The target is the phosphonate C-P lyase system protein PhnG from Chloroflexales.

Target sequence: MLTLSHILSCSPPHLVCELADQVLACYDQHAIRFISGPRYVLVQLRMRDGVAETLFNAGEILVTETRLELNGQFGFGMVIGRDPDHATALAILDAALRMPGDPHADLRPKIAALGHQLGTAYERRFAAAAATRVDFETF

Starting nanobody, numbered sequentially along its chain: QLQLVESGGGLVQAGGSMRLSCAASGFIENLSVGWHRQAPGKQRELVAKISTMTTSYDDSVKGRFTISRDNTKNTVYLQMNSLKVEDTAVYYCAANRNVDGGPIYYWGQGTQVTVSS

Co-folded model of the target and the binder:
């Protein structure tokens, strides 16, 4: 799930929103209930000192986050920067992939294909960001 | 079953404007709704599409056509500006719902748009 979330948060927002639209077309008008957001928050970036095994604050990142239920299933979306639609699309897709019985299993190869198509440039960006060892808190 | 009814077509001079309406018999906010057109002797082509989170346009109409939706009226609109003779076609409204086994498409009967020089 975290790997799929990274692909989606780094993918072009319009492609992520198109996937969310495909999911929403499966449900009626009462399917979405927002719990919170979309809203802008600062997320603490914590890193581990490899020698001392101590976590320390390496800075803060502005994100947009959304919490919702899709047909009763909780979903969470978070993207770097100010992008309410991207965060909401992520929350929709996260909820869809958490549903019992995996009714949206077809999303997984579509998301993997997004990551593959964007791979080399995004892999370099992921590698540069991952060199700082990012630890995100989830609820 | 969802039914779609197009209106607003007719005759207009090149450079003019026209607004098409697609009235739905039920809720469409969570669906993809598109305008398609078919000129004589040509295949039907998607012109514009509006979904919950996205809109898109064929390159031939970008900047001239605007798709919009009024969810309180279950109606989708196509505002067509700077019309060209090449825009002459029957315009169809279509919506799709995703179900097990794939998408189901609902089509209107179409409305004629004729652009004269």
């Amino acid at each position: 799930m975290l790997t799929l979330s990274h692909i989606l948060s780094c993918s072009p927002p319009h492609l992520v929103c198109e996937l969310a639209d495909q999911v929403l077309a499966c449900y009626d008008q009462h399917a979405i209930r927002f719990i919170s957001g979309p809203r802008y928050v600062l997320v603490q970036l914590r890193m581990r000192d490899g020698v001392a095994e101590t976590l320390f604050n390496a800075g803060e990142i502005l994100v947009t986050e959304t919490r919702l239920e899709l047909n009763g299933q909780f979903g969470f979306g978070m993207v770097i920067g100010r992008d309410p639609d991207h965060a909401t699309a992520l929350a929709i897709l996260d909820a869809a992939l958490r549903m019992p019985g995996d009714p949206h299993a077809d999303l997984r190869p579509k998301i993997a294909a997004l990551g593959h198509q964007l791979g080399t440039a995004y892999e370099r960006r992921f590698a540069a960001a991952a060199a700082t060892r990012v630890d995100f808190e989830t609820f | 079953q969802l039914q779609l009814v197009e209106s607003g077509g007719g005759l207009v001079q090149a450079g003019g404007s026209m607004r098409l309406s697609c009235a739905a018999s039920g809720f469409i906010e969570n669906l993809s709704v598109g305008w398609h057109r078919q000129a004589p002797g040509k295949q039907r082509e998607l012109v514009a599409k509006i979904s919950t989170m996205t809109t898109s346009y064929d390159d031939s109409v970008k900047g001239r056509f605007t798709i919009s939706r009024d969810n309180t009226k279950n109606t989708v609109y196509l505002q067509m500006n700077s019309l060209k003779v090449e825009d002459t076609a029957v315009y169809y409204c279509a919506a799709n719902r995703n179900v097990d086994g794939g998408p189901i498409y609902y089509w209107g009967q179409g409305t004629q748009v004729t652009v004269s020089s």

All structures and effects are computed rather than measured, with each effect resting on a prediction model's rating of the interface.

The first trial pairs p.Met53Leu in CDR2 with p.Asn96Gln in CDR3, and the predicted effect on binding is favorable. Like methionine, Leu53 rests against target Cys17, Asp21, Asp85 and Ala89 and makes a backbone hydrogen bond to Asp21, although it loses contact with Thr88. Binder residue 96 only grazes target Ala25 before and after. The contacts do not explain the gain, and neither edit can be credited alone. Both are carried forward.

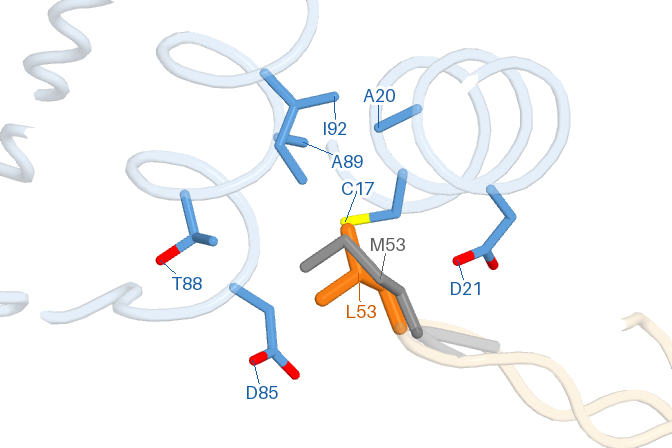
The p.Met53Leu edit, with the old side chain gray, the new one orange and target residues including Cys17, Asp21, Asp85 and Ala89 blue. These views use one predicted model apiece and draw its polar contacts as dashes; the text follows the consensus of the predictions, so the two can differ.

When the CDR2 edit p.Thr54Asn is assessed, the computed verdict is strongly detrimental. Thr54 touches target Cys17 and Glu18 and hydrogen bonds to Asp21 through both backbone and side chain. With asparagine, the binder cannot be placed reliably, perhaps because the amide cannot reproduce the hydroxyl's bonding geometry and offers nothing in exchange.

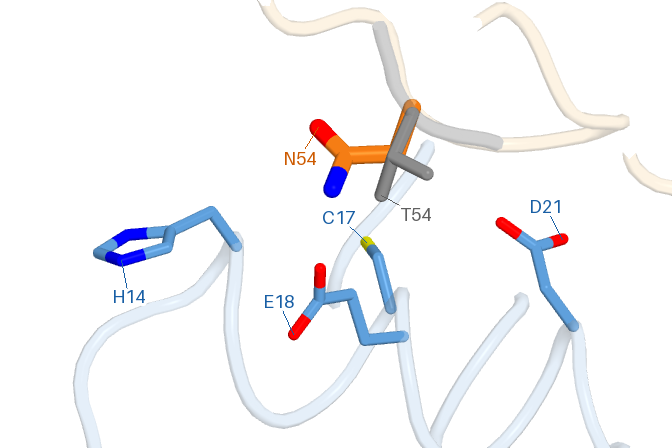
The p.Thr54Asn edit beside target His14, Cys17, Glu18 and Asp21.

With p.Thr52Tyr in CDR2, modelled affinity improves greatly over the best design so far. Tyr52 keeps threonine's backbone hydrogen bond to target Asp21 and its contact with Leu24, and also reaches target Ile32 on a strand. The aromatic ring probably covers more nonpolar surface. Binder Leu53 stops packing against Asp21, but the edit is kept.

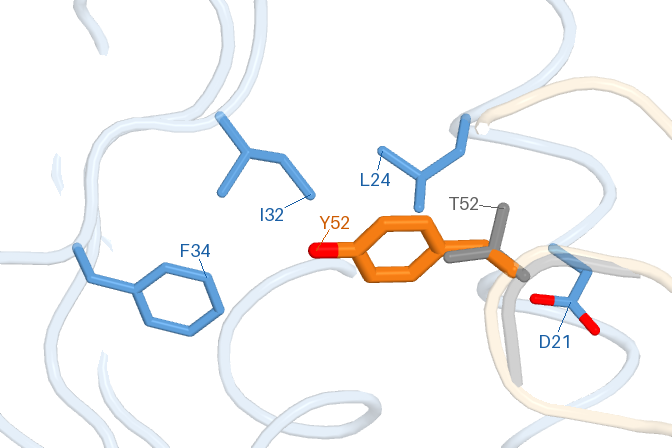
The p.Thr52Tyr edit with target Asp21, Leu24, Ile32 and Phe34.

If the binder undergoes p.Leu53His, its complex is expected to form far less readily. Leu53 lies against target Cys17, Asp85 and Ala89, and the histidine variant has no dependable binding position. A rigid, polar ring may suit this space between helices less well than an aliphatic chain.

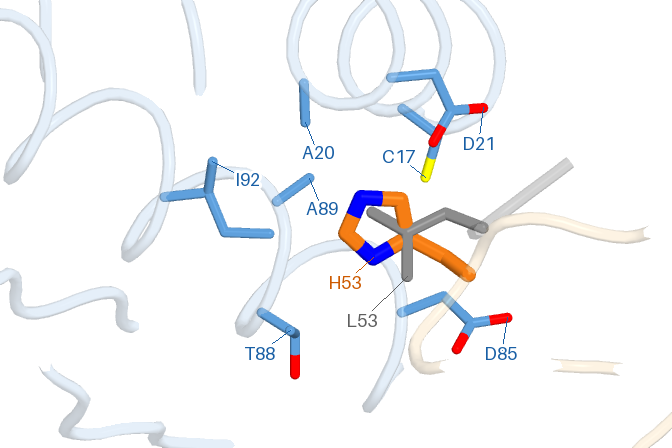
The p.Leu53His edit among target Cys17, Asp21, Asp85 and Ala89.

Owing to p.Phe27Leu in CDR1 combined with p.Leu53His, the predicted complex weakens sharply. Phe27 ordinarily leans on target loop residues Asp28 and Gln29, but this variant's placement is too uncertain to assign contacts. Histidine alone already causes a large decline, so the trial says little about Leu27.

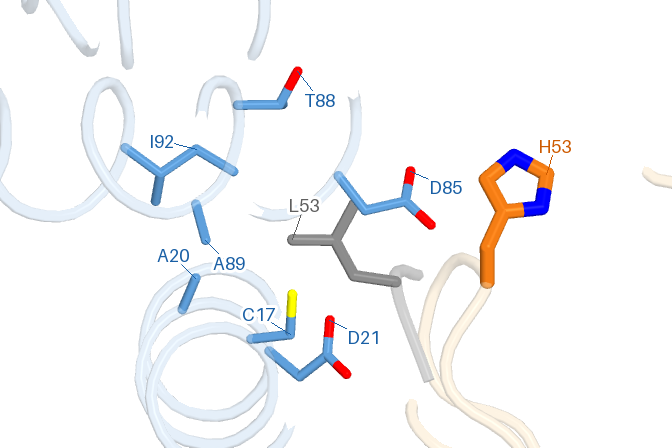
The p.Leu53His edit of the paired variant, overlaid on the earlier design's pose near target Cys17, Asp85 and Ala89.

As a variant of the best design so far, p.Ser51Glu is predicted to be a much weaker binder. The small CDR2 serine sits against target Asp21, and glutamate leaves no trustworthy model of the complex. Crowding and repulsion between the two carboxylates are both plausible causes.

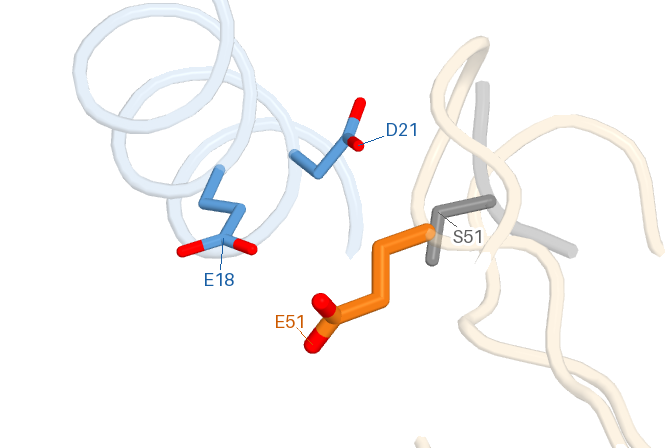
The p.Ser51Glu edit, overlaid on the earlier design's pose beside target Glu18 and Asp21.

The joint effect of p.Ser51His and p.Thr54Leu on predicted binding is severely detrimental. Both original residues meet target Asp21, and the variant finds no reliable arrangement. Histidine adds bulk while leucine removes a hydrogen-bonding hydroxyl, so either or both could be responsible.

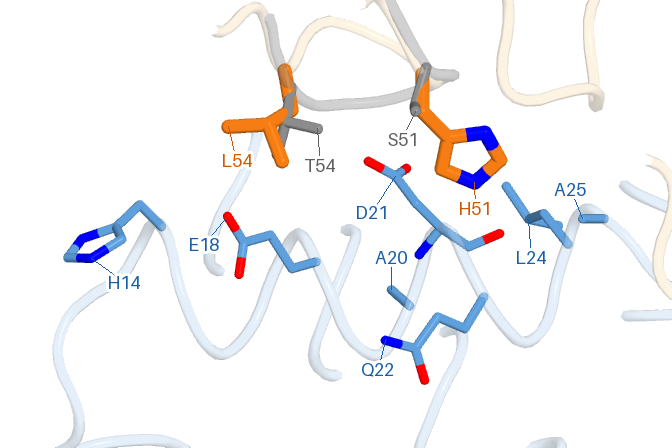
The p.Ser51His and p.Thr54Leu edits, overlaid on the earlier design's pose near target Glu18, Asp21 and Leu24.

For p.Leu53Val, the computed verdict is strongly detrimental. Leucine's contacts with target Cys17, Asp85 and Ala89 give way to an uncertain placement. Valine is also hydrophobic but is shorter and branches nearer the backbone, which suggests that this position needs reach and shape as well as nonpolar character.

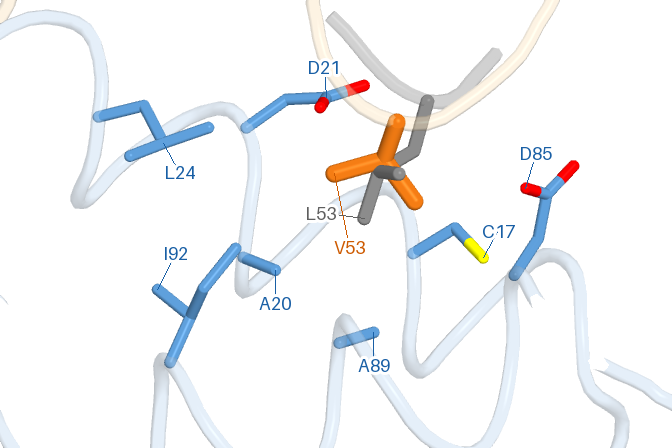
The p.Leu53Val edit among target Cys17, Asp85, Ala89 and Ile92.

With p.Phe27Gln, modelled affinity declines relative to the best design so far. Gln27 still touches target Gln29 but loses phenylalanine's contact with Asp28. The broad ring probably covers this loop better than a slender, polar side chain does.

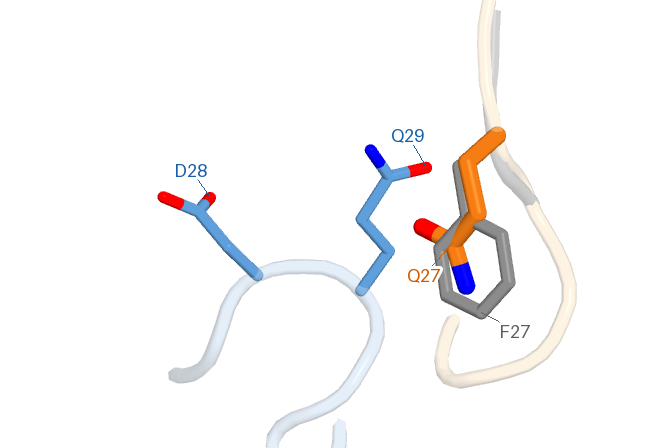
The p.Phe27Gln edit beside target Asp28 and Gln29.

If the binder undergoes p.Asn98Asp in CDR3, its complex is expected to form much less readily. Asn98 hydrogen bonds to the backbone of target Gln22, shares a backbone-to-backbone bond with Ala25, and lies against Ala25 and Cys26. The variant cannot be positioned with confidence. Aspartate has a similar shape, but its charged side chain cannot donate a hydrogen bond, making it a likely mismatch for a backbone carbonyl.

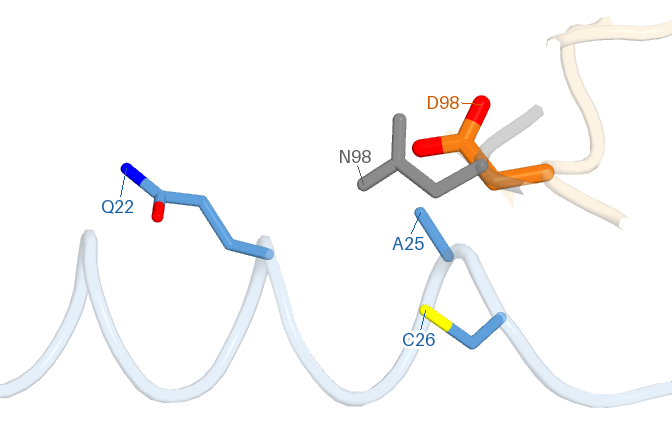
The p.Asn98Asp edit with target Gln22, Ala25 and Cys26.

Owing to p.Ser51Phe, the modelled complex weakens greatly. Serine fits against target Asp21, whereas phenylalanine yields no convincing bound structure. Since an uncharged ring fares poorly just as glutamate does, limited room is the simplest shared explanation.

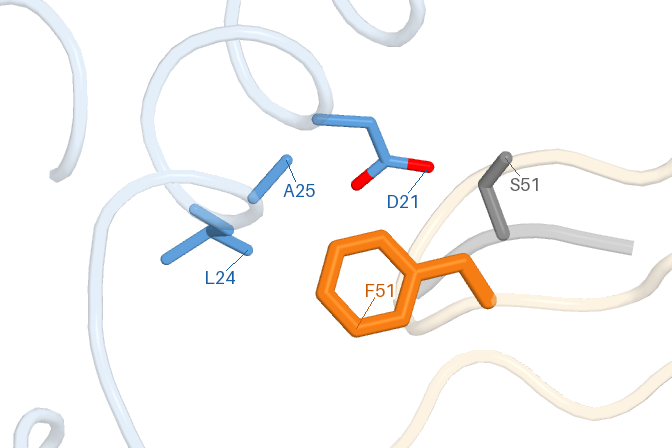
The p.Ser51Phe edit near target Asp21, Leu24 and Ala25.

The variant carrying p.Ser32Ile in CDR1 is predicted to be a stronger binder than the best design so far. Ser32 makes no consistent target contact, while the binder's new Ile32 rests on target Gln22 and Ala25. Binder Gln96 and Asn98 gain hydrogen bonds to Gln22, although Tyr52 loses its backbone bond to target Asp21. Isoleucine may fill a gap over the helix and help position its polar neighbors. The edit is carried forward.

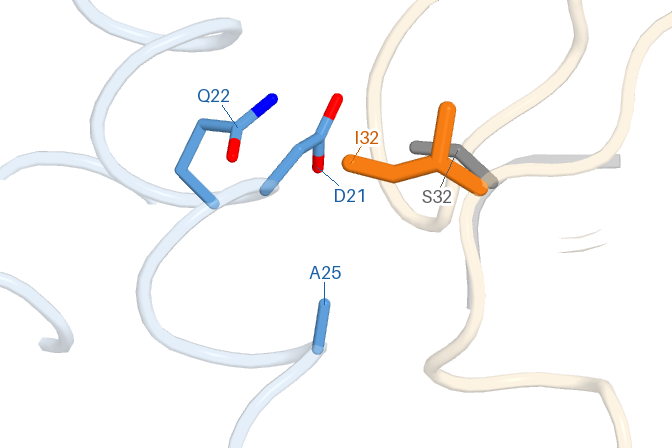
The p.Ser32Ile edit facing target Asp21, Gln22 and Ala25.

The effect of p.Ile32Leu on predicted binding is about neutral. Leucine keeps the contact with target Ala25 but not Gln22, and binder Gln96 loses its bond to Gln22. Along the target loop, binder Phe27 gains contact with His30, Arg97 packs against Asp28, and Asn30 shifts a hydrogen bond from the backbone of Asp28 to that of Gln29. These changes may offset one another, and isoleucine stays.

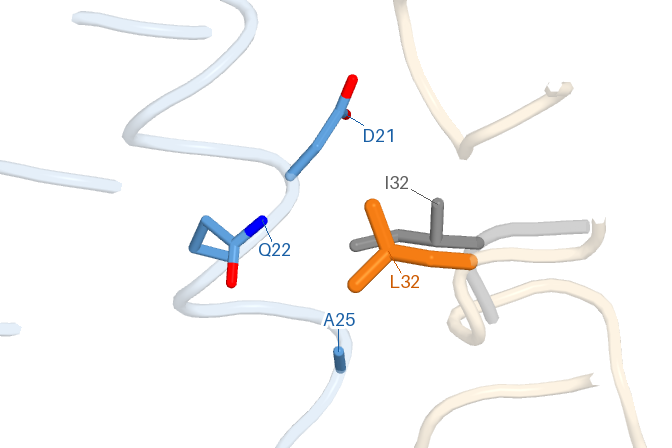
The p.Ile32Leu edit with target Asp21, Gln22 and Ala25.

When p.Leu53Lys is assessed, the computed verdict is strongly detrimental. Leu53 now nestles among target Cys17, Asp85, Thr88 and Ala89, and lysine leaves the binding position unresolved. Despite the nearby aspartates, burying a charge here probably costs more than an ion pair could return.

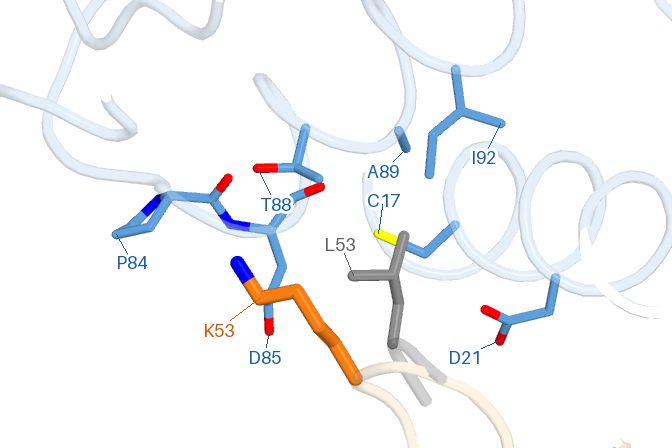
The p.Leu53Lys edit, overlaid on the earlier design's pose among target Cys17, Asp21, Asp85 and Thr88.

With p.Leu31Asn in CDR1 and p.Tyr52Leu together, modelled affinity falls far below that of the best design so far. Binder residue 31 loses its faint touch on target Ala25, and Leu52 retains target Leu24 but no longer reaches target Ile32. Binder Phe27 and Asn30 lose packing against target Asp28 and Leu24, respectively, while Ser51 and Leu53 gain contacts with Asp21. Reduced packing may explain the decline, but the edits' shares cannot be separated.

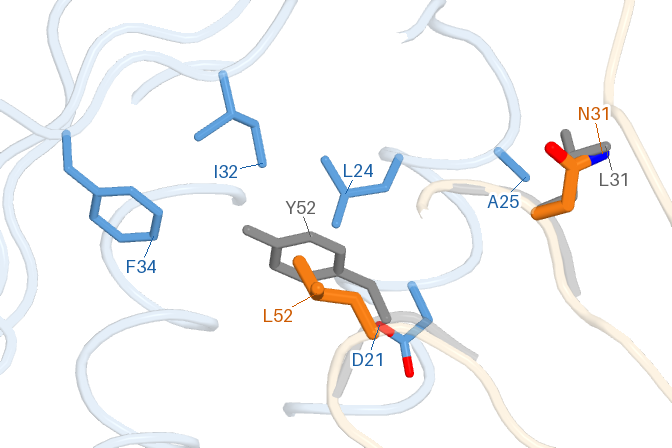
The p.Leu31Asn and p.Tyr52Leu edits near target Leu24, Ala25, Ile32 and Phe34.

If the binder undergoes both p.Ser51Gly and p.Tyr52Val, its complex is expected to form about as readily as before. Gly51 only brushes target Asp21. Val52 keeps target Leu24 and loses target Ile32, but restores the backbone hydrogen bond to Asp21, which binder Ile32 now also touches. A better fit around the aspartate may compensate for the missing ring. Neither edit is adopted.

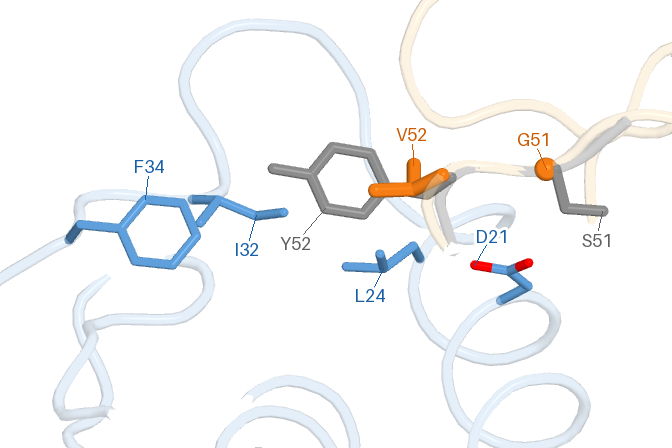
The p.Ser51Gly and p.Tyr52Val edits with target Asp21, Leu24, Ile32 and Phe34.

After p.Thr54Arg, the predicted complex stays about as strong as before. Arg54 keeps the contact with target Cys17 and the backbone bond to Asp21, but trades threonine's side-chain bond to Asp21 for a salt bridge with Asp85. Binder Ser51 gains a hydrogen bond to Asp21, and Leu53 packs against it. These replacements may explain why arginine is tolerated where asparagine is not. Threonine is retained.

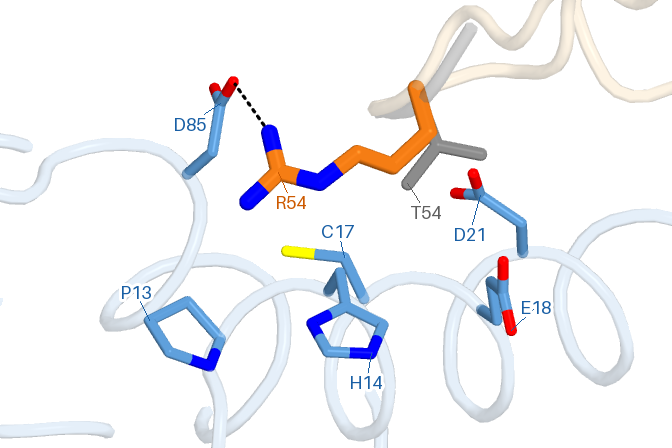
The p.Thr54Arg edit beside target Cys17, Glu18, Asp21 and Asp85.

The best design overall carries p.Ser32Ile, p.Thr52Tyr, p.Met53Leu and p.Asn96Gln. Its interface is modelled with confidence, and it ranks far above the start in predicted binding.

Final sequence: QLQLVESGGGLVQAGGSMRLSCAASGFIENLIVGWHRQAPGKQRELVAKISYLTTSYDDSVKGRFTISRDNTKNTVYLQMNSLKVEDTAVYYCAAQRNVDGGPIYYWGQGTQVTVSS

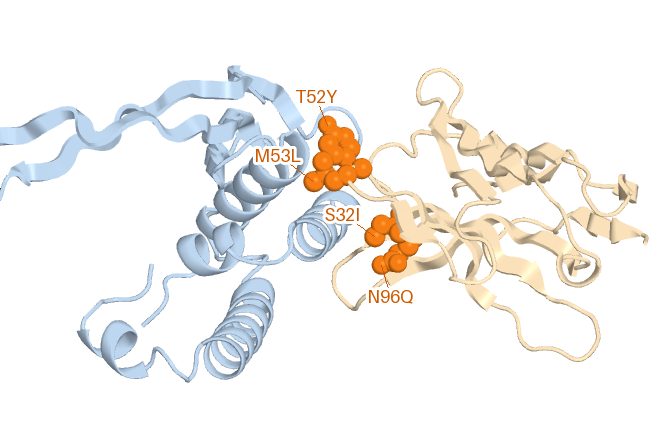
The whole final complex, with the target pale blue, the binder pale orange and side chains that differ from the start as orange spheres.

The predictions favor a binder that surrounds target Asp21 with CDR2 hydrogen bonds and covers the nonpolar surface beside it. Binder position 51 does best small, and position 53 suits a nonpolar chain with the reach of leucine. Position 54 accepts threonine or arginine, each able to engage a target aspartate. Tyrosine at 52 spans target Leu24 and Ile32, although valine does about as well when paired with Gly51.

Farther along the helix, the predictions favor isoleucine or leucine at binder position 32 over target Ala25, and asparagine at 98 bonding to the target backbone. An aromatic residue at 27 suits the loop at target Asp28 and Gln29. Binder Asn30 bonds to the target backbone, Gln96 bonds to Gln22, and Arg97 forms a salt bridge with Asp28, though no trial isolates their contributions. The choices to avoid are bulk at 51, a short, polar or charged side chain at 53, asparagine at 54, glutamine at 27 and aspartate at 98.